The target was an acyl-ACP thioesterase domain-containing protein from Lactobacillaceae.

Target sequence: MAAKQFSEFHTIPFYECDVNNNITIPMLINVLILASEHQNESLGVDQAALISKYGIGWVVISYSIKINQLPKNRDTVKMTTRGTSYNRYFAYREFWLHDEQGNELVKVESIWVLMDEEKRKITPMTPEIIAPYQSEKVKRVPRLPRPKIIKDLAEADSKKIPGSLQ

Starting minibinder sequence: MEFFLDFSPAPDNSSKRVRALRLAALQLADSNPRIKAIREDGKDHVIAYLDDGTIIRMEYTEKDGPRFKVVEVRKAN

A model of the two together, with the target as the first chain:
């Protein structure tokens, strides 16, 4: 059984772009997250519903962003996302941008947690919330790719902190 | 171009402050292409990693708007 995938097209407006006509990184992340929220809406588990029903919301804790090429103002891109896998506390979500020829422009991998907004505590994956995505339950969610330059530094930091990243 | 953000869940966390911090970090990365990673360092700080191995510790403040203030620089070598 494969995790549910969601896609939609987006034509880059000028207000998402910098002076060089490229979408900015904050806007790129915003439109991709919006695409995931559209999937959540289609599945009946949008952020507003989760907060009103359970006092729980999704919080991203890590991104790995790979950019082969930034789209420009007036480009139309296909945004694709899926909640690929999860364990007790973490959900792994993938995002893609493709141009109209199907070339991959951007890949984002992300780790998310559910947070009780009142208690300010991470909560376990609730079956009612996670089941609609058909995500694969795994022992460990994938370790996000890291740029080469920070790989050795990040490993040194994690050795100083007990129970650090996998 | 690759970029990595790592935000540990903060124990004392307002949703508004966390979102502002994350947006400021994305904007910092967008404005500074030499930054390859940003990690949270407690409630009020981040550590930025540059492509030459330089490590910059910055304080996050919302005084006069969300921004980062450099507090320590460690160069490779």
């Amino acid at each position: 059984m494969a995790a549910k995938q969601f896609s939609e097209f987006h034509t880059i407006p000028f207000y998402e772009c910098d002076v060089n006509n490229n979408i900015t990184i904050p806007m790129l992340i915003n439109v991709l997250i919006l695409a995931s929220e559209h999937q959540n809406e289609s599945l009946g588990v949008d952020q507003a519903a989760l907060i009103s029903k359970y006092g729980i919301g999704w919080v991203v804790i890590s991104y790995s962003i790979k950019i082969n090429q930034l789209p420009k103002n007036r480009d139309t891109v296909k945004m694709t996302t899926r909640g690929t896998s999860y364990n007790r506390y973490f959900a792994y979500r993938e995002f893609w941008l493709h141009d109209e020829q199907g070339n991959e422009l951007v890949k984002v991998e992300s780790i998310w947690v559910l947070m009780d907004e009142e208690k300010r505590k991470i909560t376990p994956m609730t079956p009612e919330i996670i089941a609609p995505y058909q995500s694969e339950k795994v022992k460990r969610v994938p370790r996000l790719p890291r740029p080469k330059i920070i790989k050795d530094l990040a490993e040194a930091d994690s050795k100083k902190i007990p129970g650090s990243l996998q | 171009m690759e970029f990595f953000l790592d935000f540990s869940p903060a124990p004392d966390n307002s949703s508004k402050r966390v979102r502002a911090l994350r947006l400021a970090a994305l904007q910092l990365a967008d404005s500074n292409p030499r930054i390859k990673a940003i990690r949270e360092d407690g409630k009020d700080h981040v550590i930025a990693y540059l492509d030459d191995g330089t490590i910059i510790r910055m304080e996050y403040t919302e005084k006069d708007g969300p921004r980062f203030k450099v507090v320590e620089v460690r160069k490779a070598n």

All structures and outcomes here were computed rather than measured, with each effect drawn from a comparison of predicted interfaces.

Trial 1 made the substitution R39N in the binder's second strand. Put simply, the binder was predicted to stick far less tightly than the reference, meaning the best design so far, which at this point was the starting one. R39 had formed a salt bridge with the target's D157, whereas the variant could not be placed on the target with confidence. Asparagine is shorter than arginine and uncharged, so the loss of reach, charge or both may have been responsible.

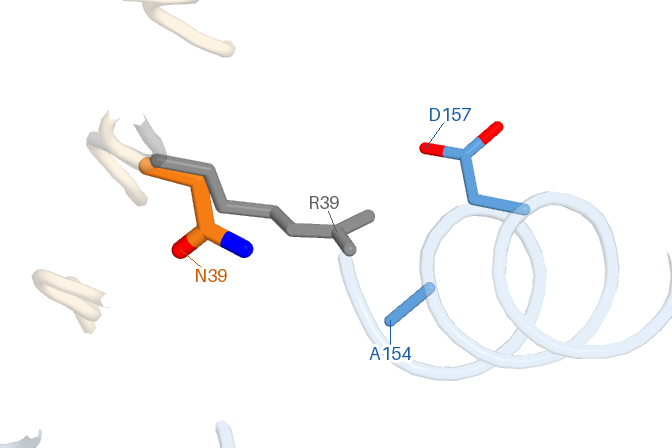
R39N, laid onto the earlier design's pose near the target's A154 and D157, with the old side chain in gray, the new one in orange and target residues in blue. Here and below, any dashes link polar atoms that lie close in one sampled model; the text follows the consensus of the predictions, so the two can differ.

Trial 2 tested K36R, on the same strand. The model estimated that it boosted binding, and the variant became the reference. K36 had packed against the target's P147 and I149, and R36 did the same. Arginine keeps the positive charge but ends in a broad, flat group that might lie better against nonpolar residues. The contacts did not establish this, however: the only new feature was that the binder's D30 came near the target's D18, a pairing of like charges that would not be expected to help.

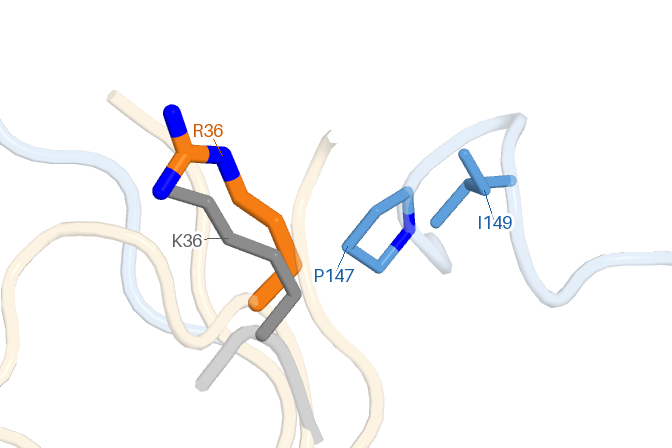
K36R, shown with the target's P147 and I149.

Trial 3 introduced L26A in the binder's first helix, which appeared highly detrimental to predicted binding. The binder's L26 had rested against the target's P26 and I29, and with alanine there the model found no reliable arrangement of the complex. Alanine suits a helix well, so the likelier problem was that its lone methyl group could not cover the hydrophobic patch that leucine had reached.

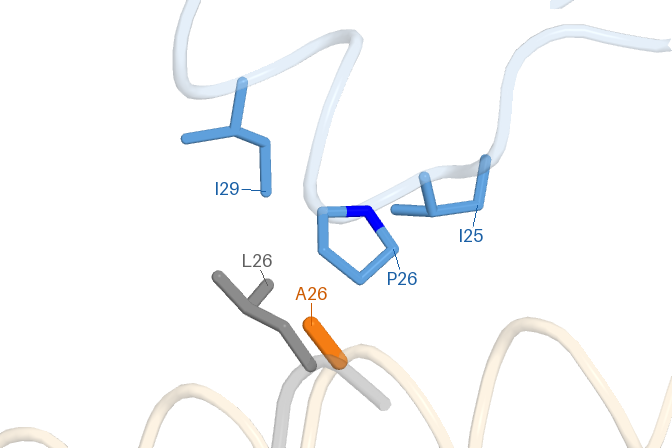
L26A, shown with the target's I25, P26 and I29.

Trial 4 tried F7N in the binder's first strand. Versus the reference, this variant was predicted to be a much weaker binder. F7 had made a backbone hydrogen bond with the target's I61 and packed against I61 and Y63, while the variant had no dependable binding position. Asparagine can in principle make the same backbone bond, which suggested that the nonpolar side chain mattered too, perhaps by holding the paired strands together.

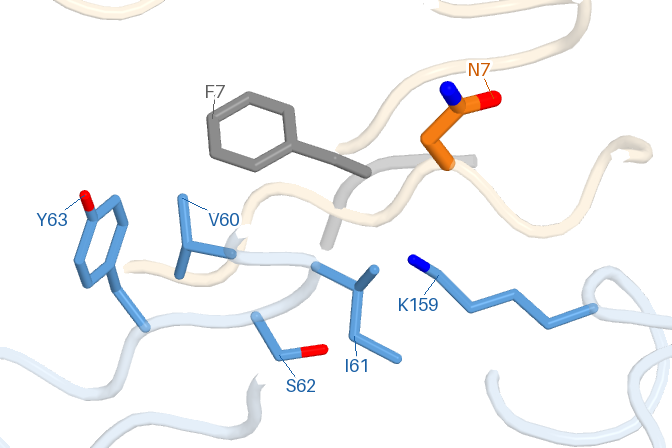
F7N, laid onto the earlier design's pose beside the target's V60, I61, S62, Y63 and K159.

Trial 5 returned to binder position 39 with R39Q. In short, the binder was expected to hold the target far less tightly. In the current reference, R39 packed against the target's E155 and hydrogen-bonded to S158, whereas Q39 kept no consistent contact. The binder's D30 also moved away from the target's D18, with no evident rescue. Both neutral amides had now fared badly, so arginine's length and charge probably suited this acidic stretch of the target, even though its exact partners varied between models.

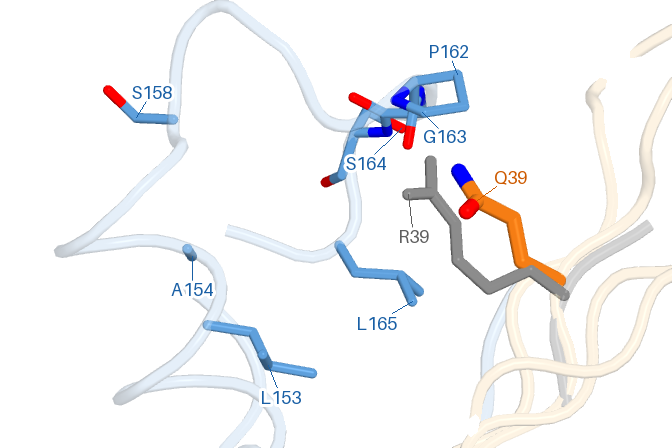
R39Q, shown with the target's L153, A154, S158 and P162 through L165.

Trial 6 made M1L at the start of the binder's first strand, and the model estimated that it diminished binding. L1 kept the backbone hydrogen bond that M1 had made with the target's I67, but the binder shifted as a whole. Its F3 gained packing on the target's I25 and its P9 on I61, while its Y49 lost the target's I150. The local contact did not explain the decline, which may instead have reflected an unfavorable trade across the interface.

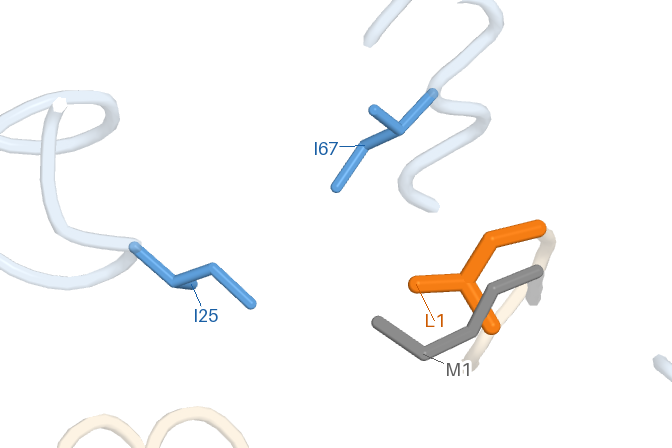
M1L, shown with the target's I25 and I67.

Trial 7 tested L26H, which appeared severely harmful to modelled binding. The packing of the binder's L26 on the target's P26 and I29 gave way to a complex that could not be modelled with confidence. Histidine has ample bulk, but it is flat and polar. Read alongside L26A, this suggested that the position needed both sufficient size and a hydrophobic surface.

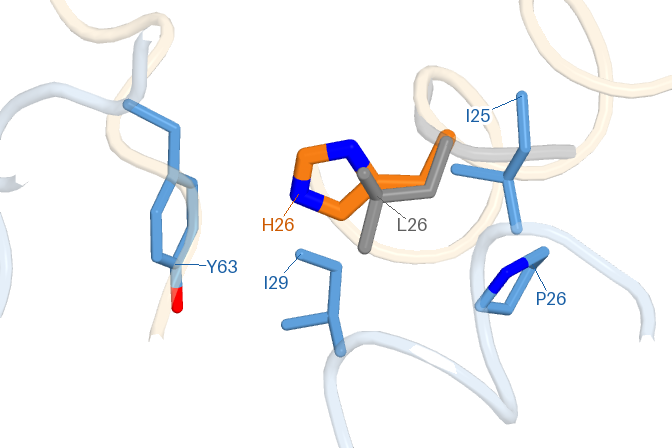
L26H, laid onto the earlier design's pose near the target's I25, P26, I29 and Y63.

Trial 8 introduced F3D in the binder's first strand. Against the reference, the variant was computed to be by far the weaker binder. F3 had both packed on the target's I65 and hydrogen-bonded to its backbone, and with aspartate no convincing placement emerged. Aspartate is a poor strand former, and burying its charge next to an isoleucine is costly. Either property could have disturbed the pairing between binder and target strands.

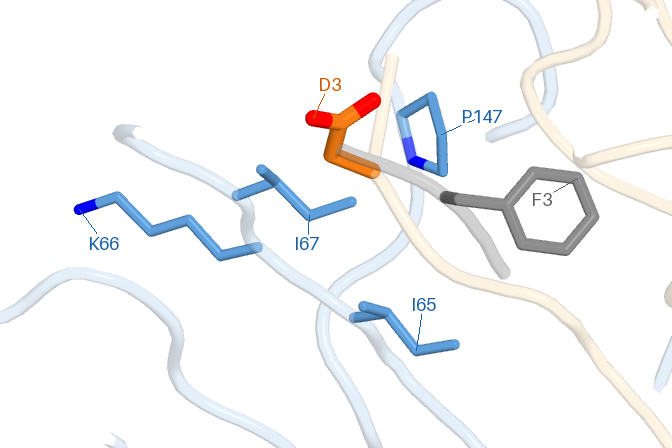
F3D, laid onto the earlier design's pose beside the target's I65, K66, I67 and P147.

Trial 9 made the same change one residue along, F4D. Put simply, the prediction was for a much looser hold on the target. F4 had nestled among the target's S64, L144, R146, P147 and I150, whereas the variant's position was left uncertain. Neighboring side chains in a strand point to opposite faces, so this trial probed a different surface from F3D. The target's R146 might have seemed a partner for aspartate, but the site probably depended more on broad nonpolar packing, to which an arginine's long side chain can also contribute.

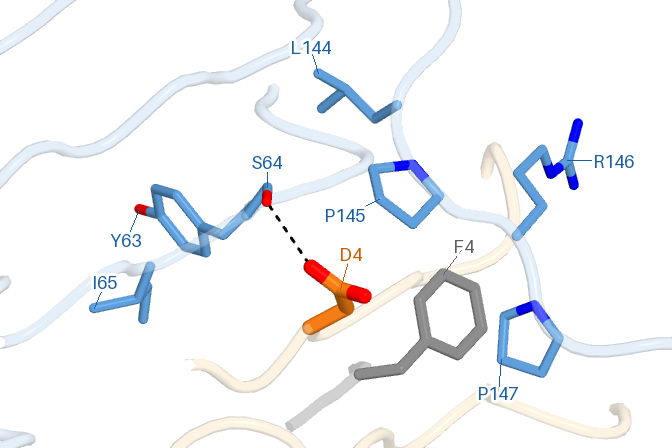
F4D, shown with the target's Y63, S64, I65 and L144 through P147.

Trial 10 tried F3L. The model estimated that it strengthened binding, and this variant, which also carried K36R, became the reference. L3 kept both the backbone bond and the packing with the target's I65, and also reached I25. The binder shifted, so that its P9 packed on the target's I61, its R22 packed on V60 and its S15 hydrogen-bonded to E117. Meanwhile, the binder's F7 lost the target's Y63, and its D30 drew away from the target's D18.

Together with F3D, this suggested that position 3 needed a hydrophobic side chain but not an aromatic one. The new contacts with the target's I25 and I61 had also arisen with M1L, so the benefit may have come from the overall reseating rather than from those contacts alone.

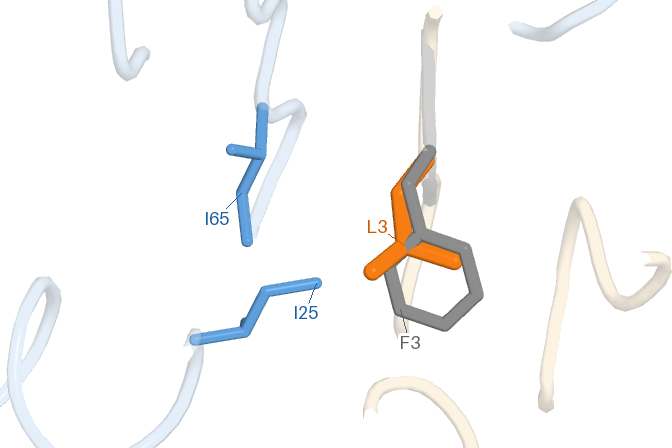
F3L, shown with the target's I25 and I65.

Trial 11 made D12G in the loop after the binder's first strand. It appeared inconsequential for predicted binding, and the reference stayed as it was. D12 had formed a salt bridge with the target's R120 in the starting design, but in the current reference it only grazed that residue, as did G12. With the interaction already so faint, there was probably little to lose by removing the side chain.

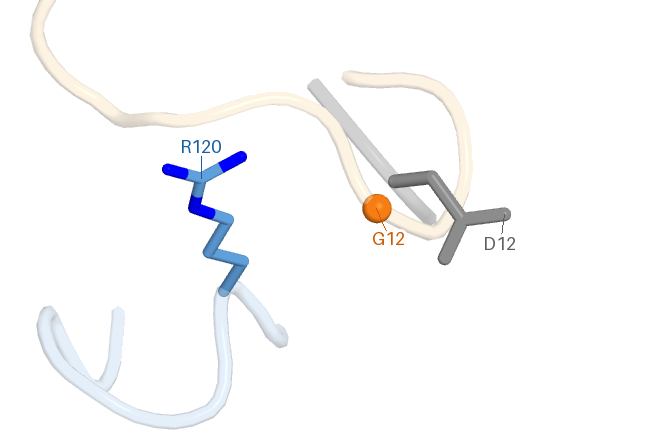
D12G, shown with the target's R120.

Trial 12 tested R22M in the binder's first helix. Versus the reference, the variant was predicted to be the stronger binder, and it took over as the reference. R22 had packed on the target's V60 and Y63 and hydrogen-bonded to Y63. M22 gave up that bond but kept the packing and extended it to I61. Elsewhere, the binder's R19 gained packing on the target's V59, and its F4 lost S64. Methionine is long and flexible like arginine but uncharged, and a closer match to this largely hydrophobic strand plausibly outweighed the lost hydrogen bond.

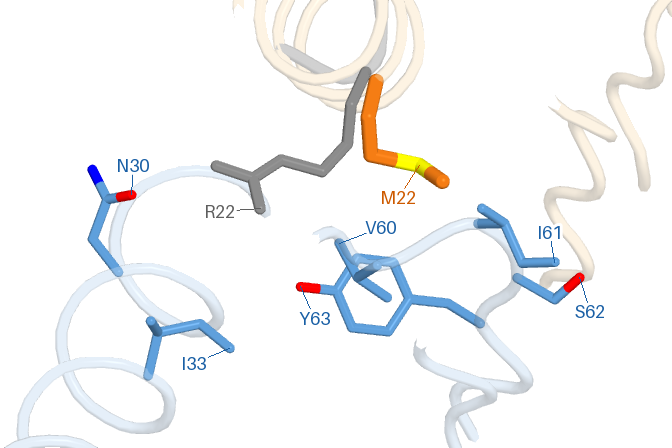
R22M, shown with the target's N30, I33 and V60 through Y63.

Trial 13 introduced S8P just beyond the binder's first strand. Simply put, the binder was expected to stick about as well as before, and the substitution was not kept. S8 had made no lasting contact with the target, and P8 only brushed its I61. Proline restricts the backbone and cannot donate a backbone hydrogen bond, but that seemed tolerable in a loop outside the paired strands.

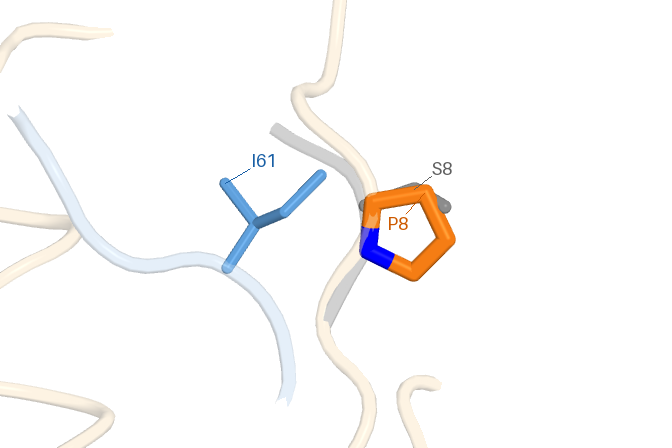
S8P, shown with the target's I61.

Trial 14 made L5I in the binder's first strand. The model estimated essentially no change in binding, so the reference stood. I5 retained the backbone hydrogen bond with the target's Y63 but lacked the side-chain packing that L5 had made on it. The binder's L26 picked up contact with that tyrosine, while its F4 lost the target's L144. Isoleucine is hydrophobic and well suited to strands, and these small rearrangements may have balanced out.

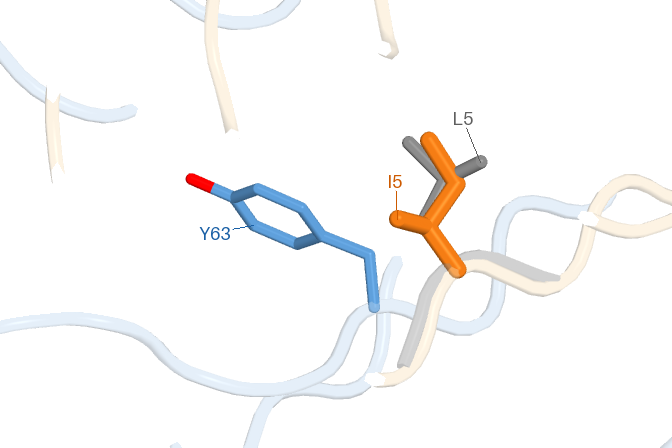
L5I, shown with the target's Y63.

Trial 15 tried F4Y, which appeared neutral for predicted binding and was not carried forward. F4 had packed on the target's L144, R146, P147 and L153. Y4 stayed against R146 and P147, and met I150 in place of the two leucines. Set beside F4D, this suggested that the site could accommodate an added hydroxyl group as long as a large ring remained to do the packing.

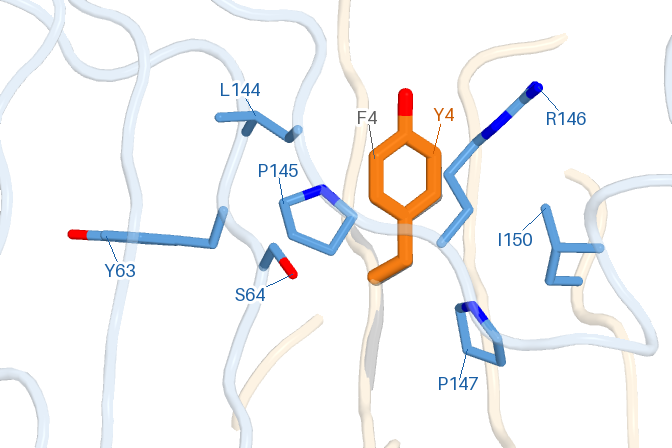
F4Y, shown with the target's Y63, S64, L144 through P147, and I150.

Trial 16 repeated D12G, now on the reference containing R22M. The variant was predicted to be an equally good binder, and the reference was unchanged. Aspartate and glycine again made only glancing contact with the target's R120, although this time the binder's S14 came to pack against it. The same outcome in both backgrounds supported the view that the side chain at position 12 contributed little by this stage.

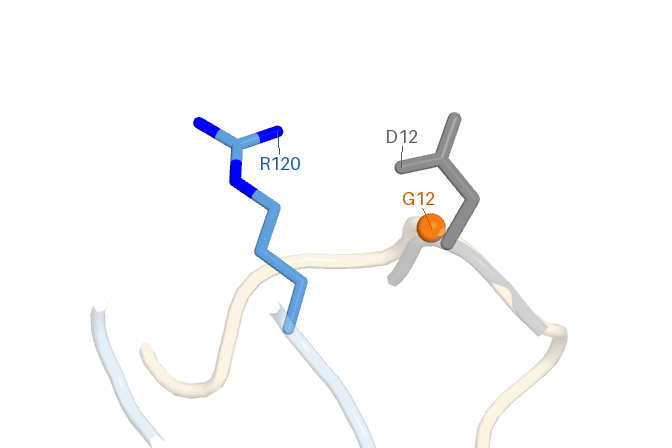
D12G, shown with the target's R120.

Trial 17 tested D51Y in the loop after the binder's third strand. Put simply, the binder was predicted to stick much as before, and the substitution was set aside. D51 had scarcely reached the target's I149, and Y51 came no closer to real packing. An aromatic ring can suit an isoleucine, but this position probably lay too far toward the rim to make use of one.

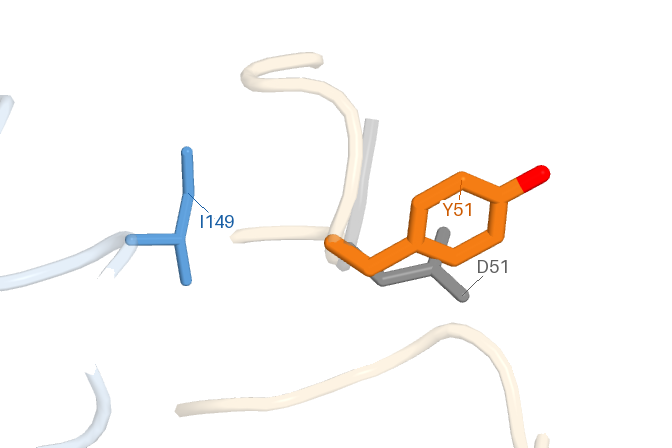
D51Y, shown with the target's I149.

The best design overall was the one from trial 12, carrying F3L/R22M/K36R. It was predicted to bind far better than the starting design, and its interface was modelled with confidence.

Final sequence: MELFLDFSPAPDNSSKRVRALMLAALQLADSNPRIRAIREDGKDHVIAYLDDGTIIRMEYTEKDGPRFKVVEVRKAN

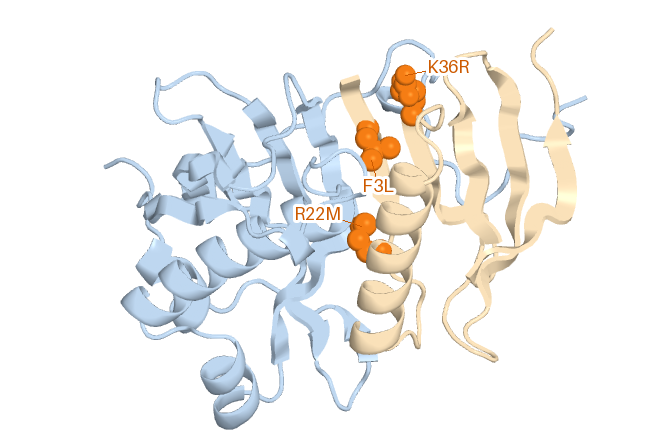
The whole final complex, with the target in pale blue, the binder in pale orange and the side chains that differ from the start as orange spheres.

For this target, the predictions favored a binder strand paired with the target's own, with backbone hydrogen bonds from binder positions 1, 3, 5 and 7 to the target's I67, I65, Y63 and I61. Along that strand they favored methionine over leucine at 1, leucine over phenylalanine at 3, an aromatic ring at 4, leucine or isoleucine at 5, and phenylalanine over asparagine at 7. On the binder's helix, they favored hydrophobic side chains with enough reach: methionine at 22 against the target's V60, I61 and Y63, and leucine at 26 against its P26 and I29.

On the binder's second strand, the predictions preferred arginine at 36, beside the target's P147 and I149, and at 39, although R39 had no steady contact in the final model to explain that preference. The changes tried at binder loop positions 8, 12 and 51 made little difference. What the predictions most strongly advised against was putting charged or small polar residues at binder positions 3, 4 and 7, shrinking the side chain at 26 or making it polar, and replacing R39 with a neutral amide.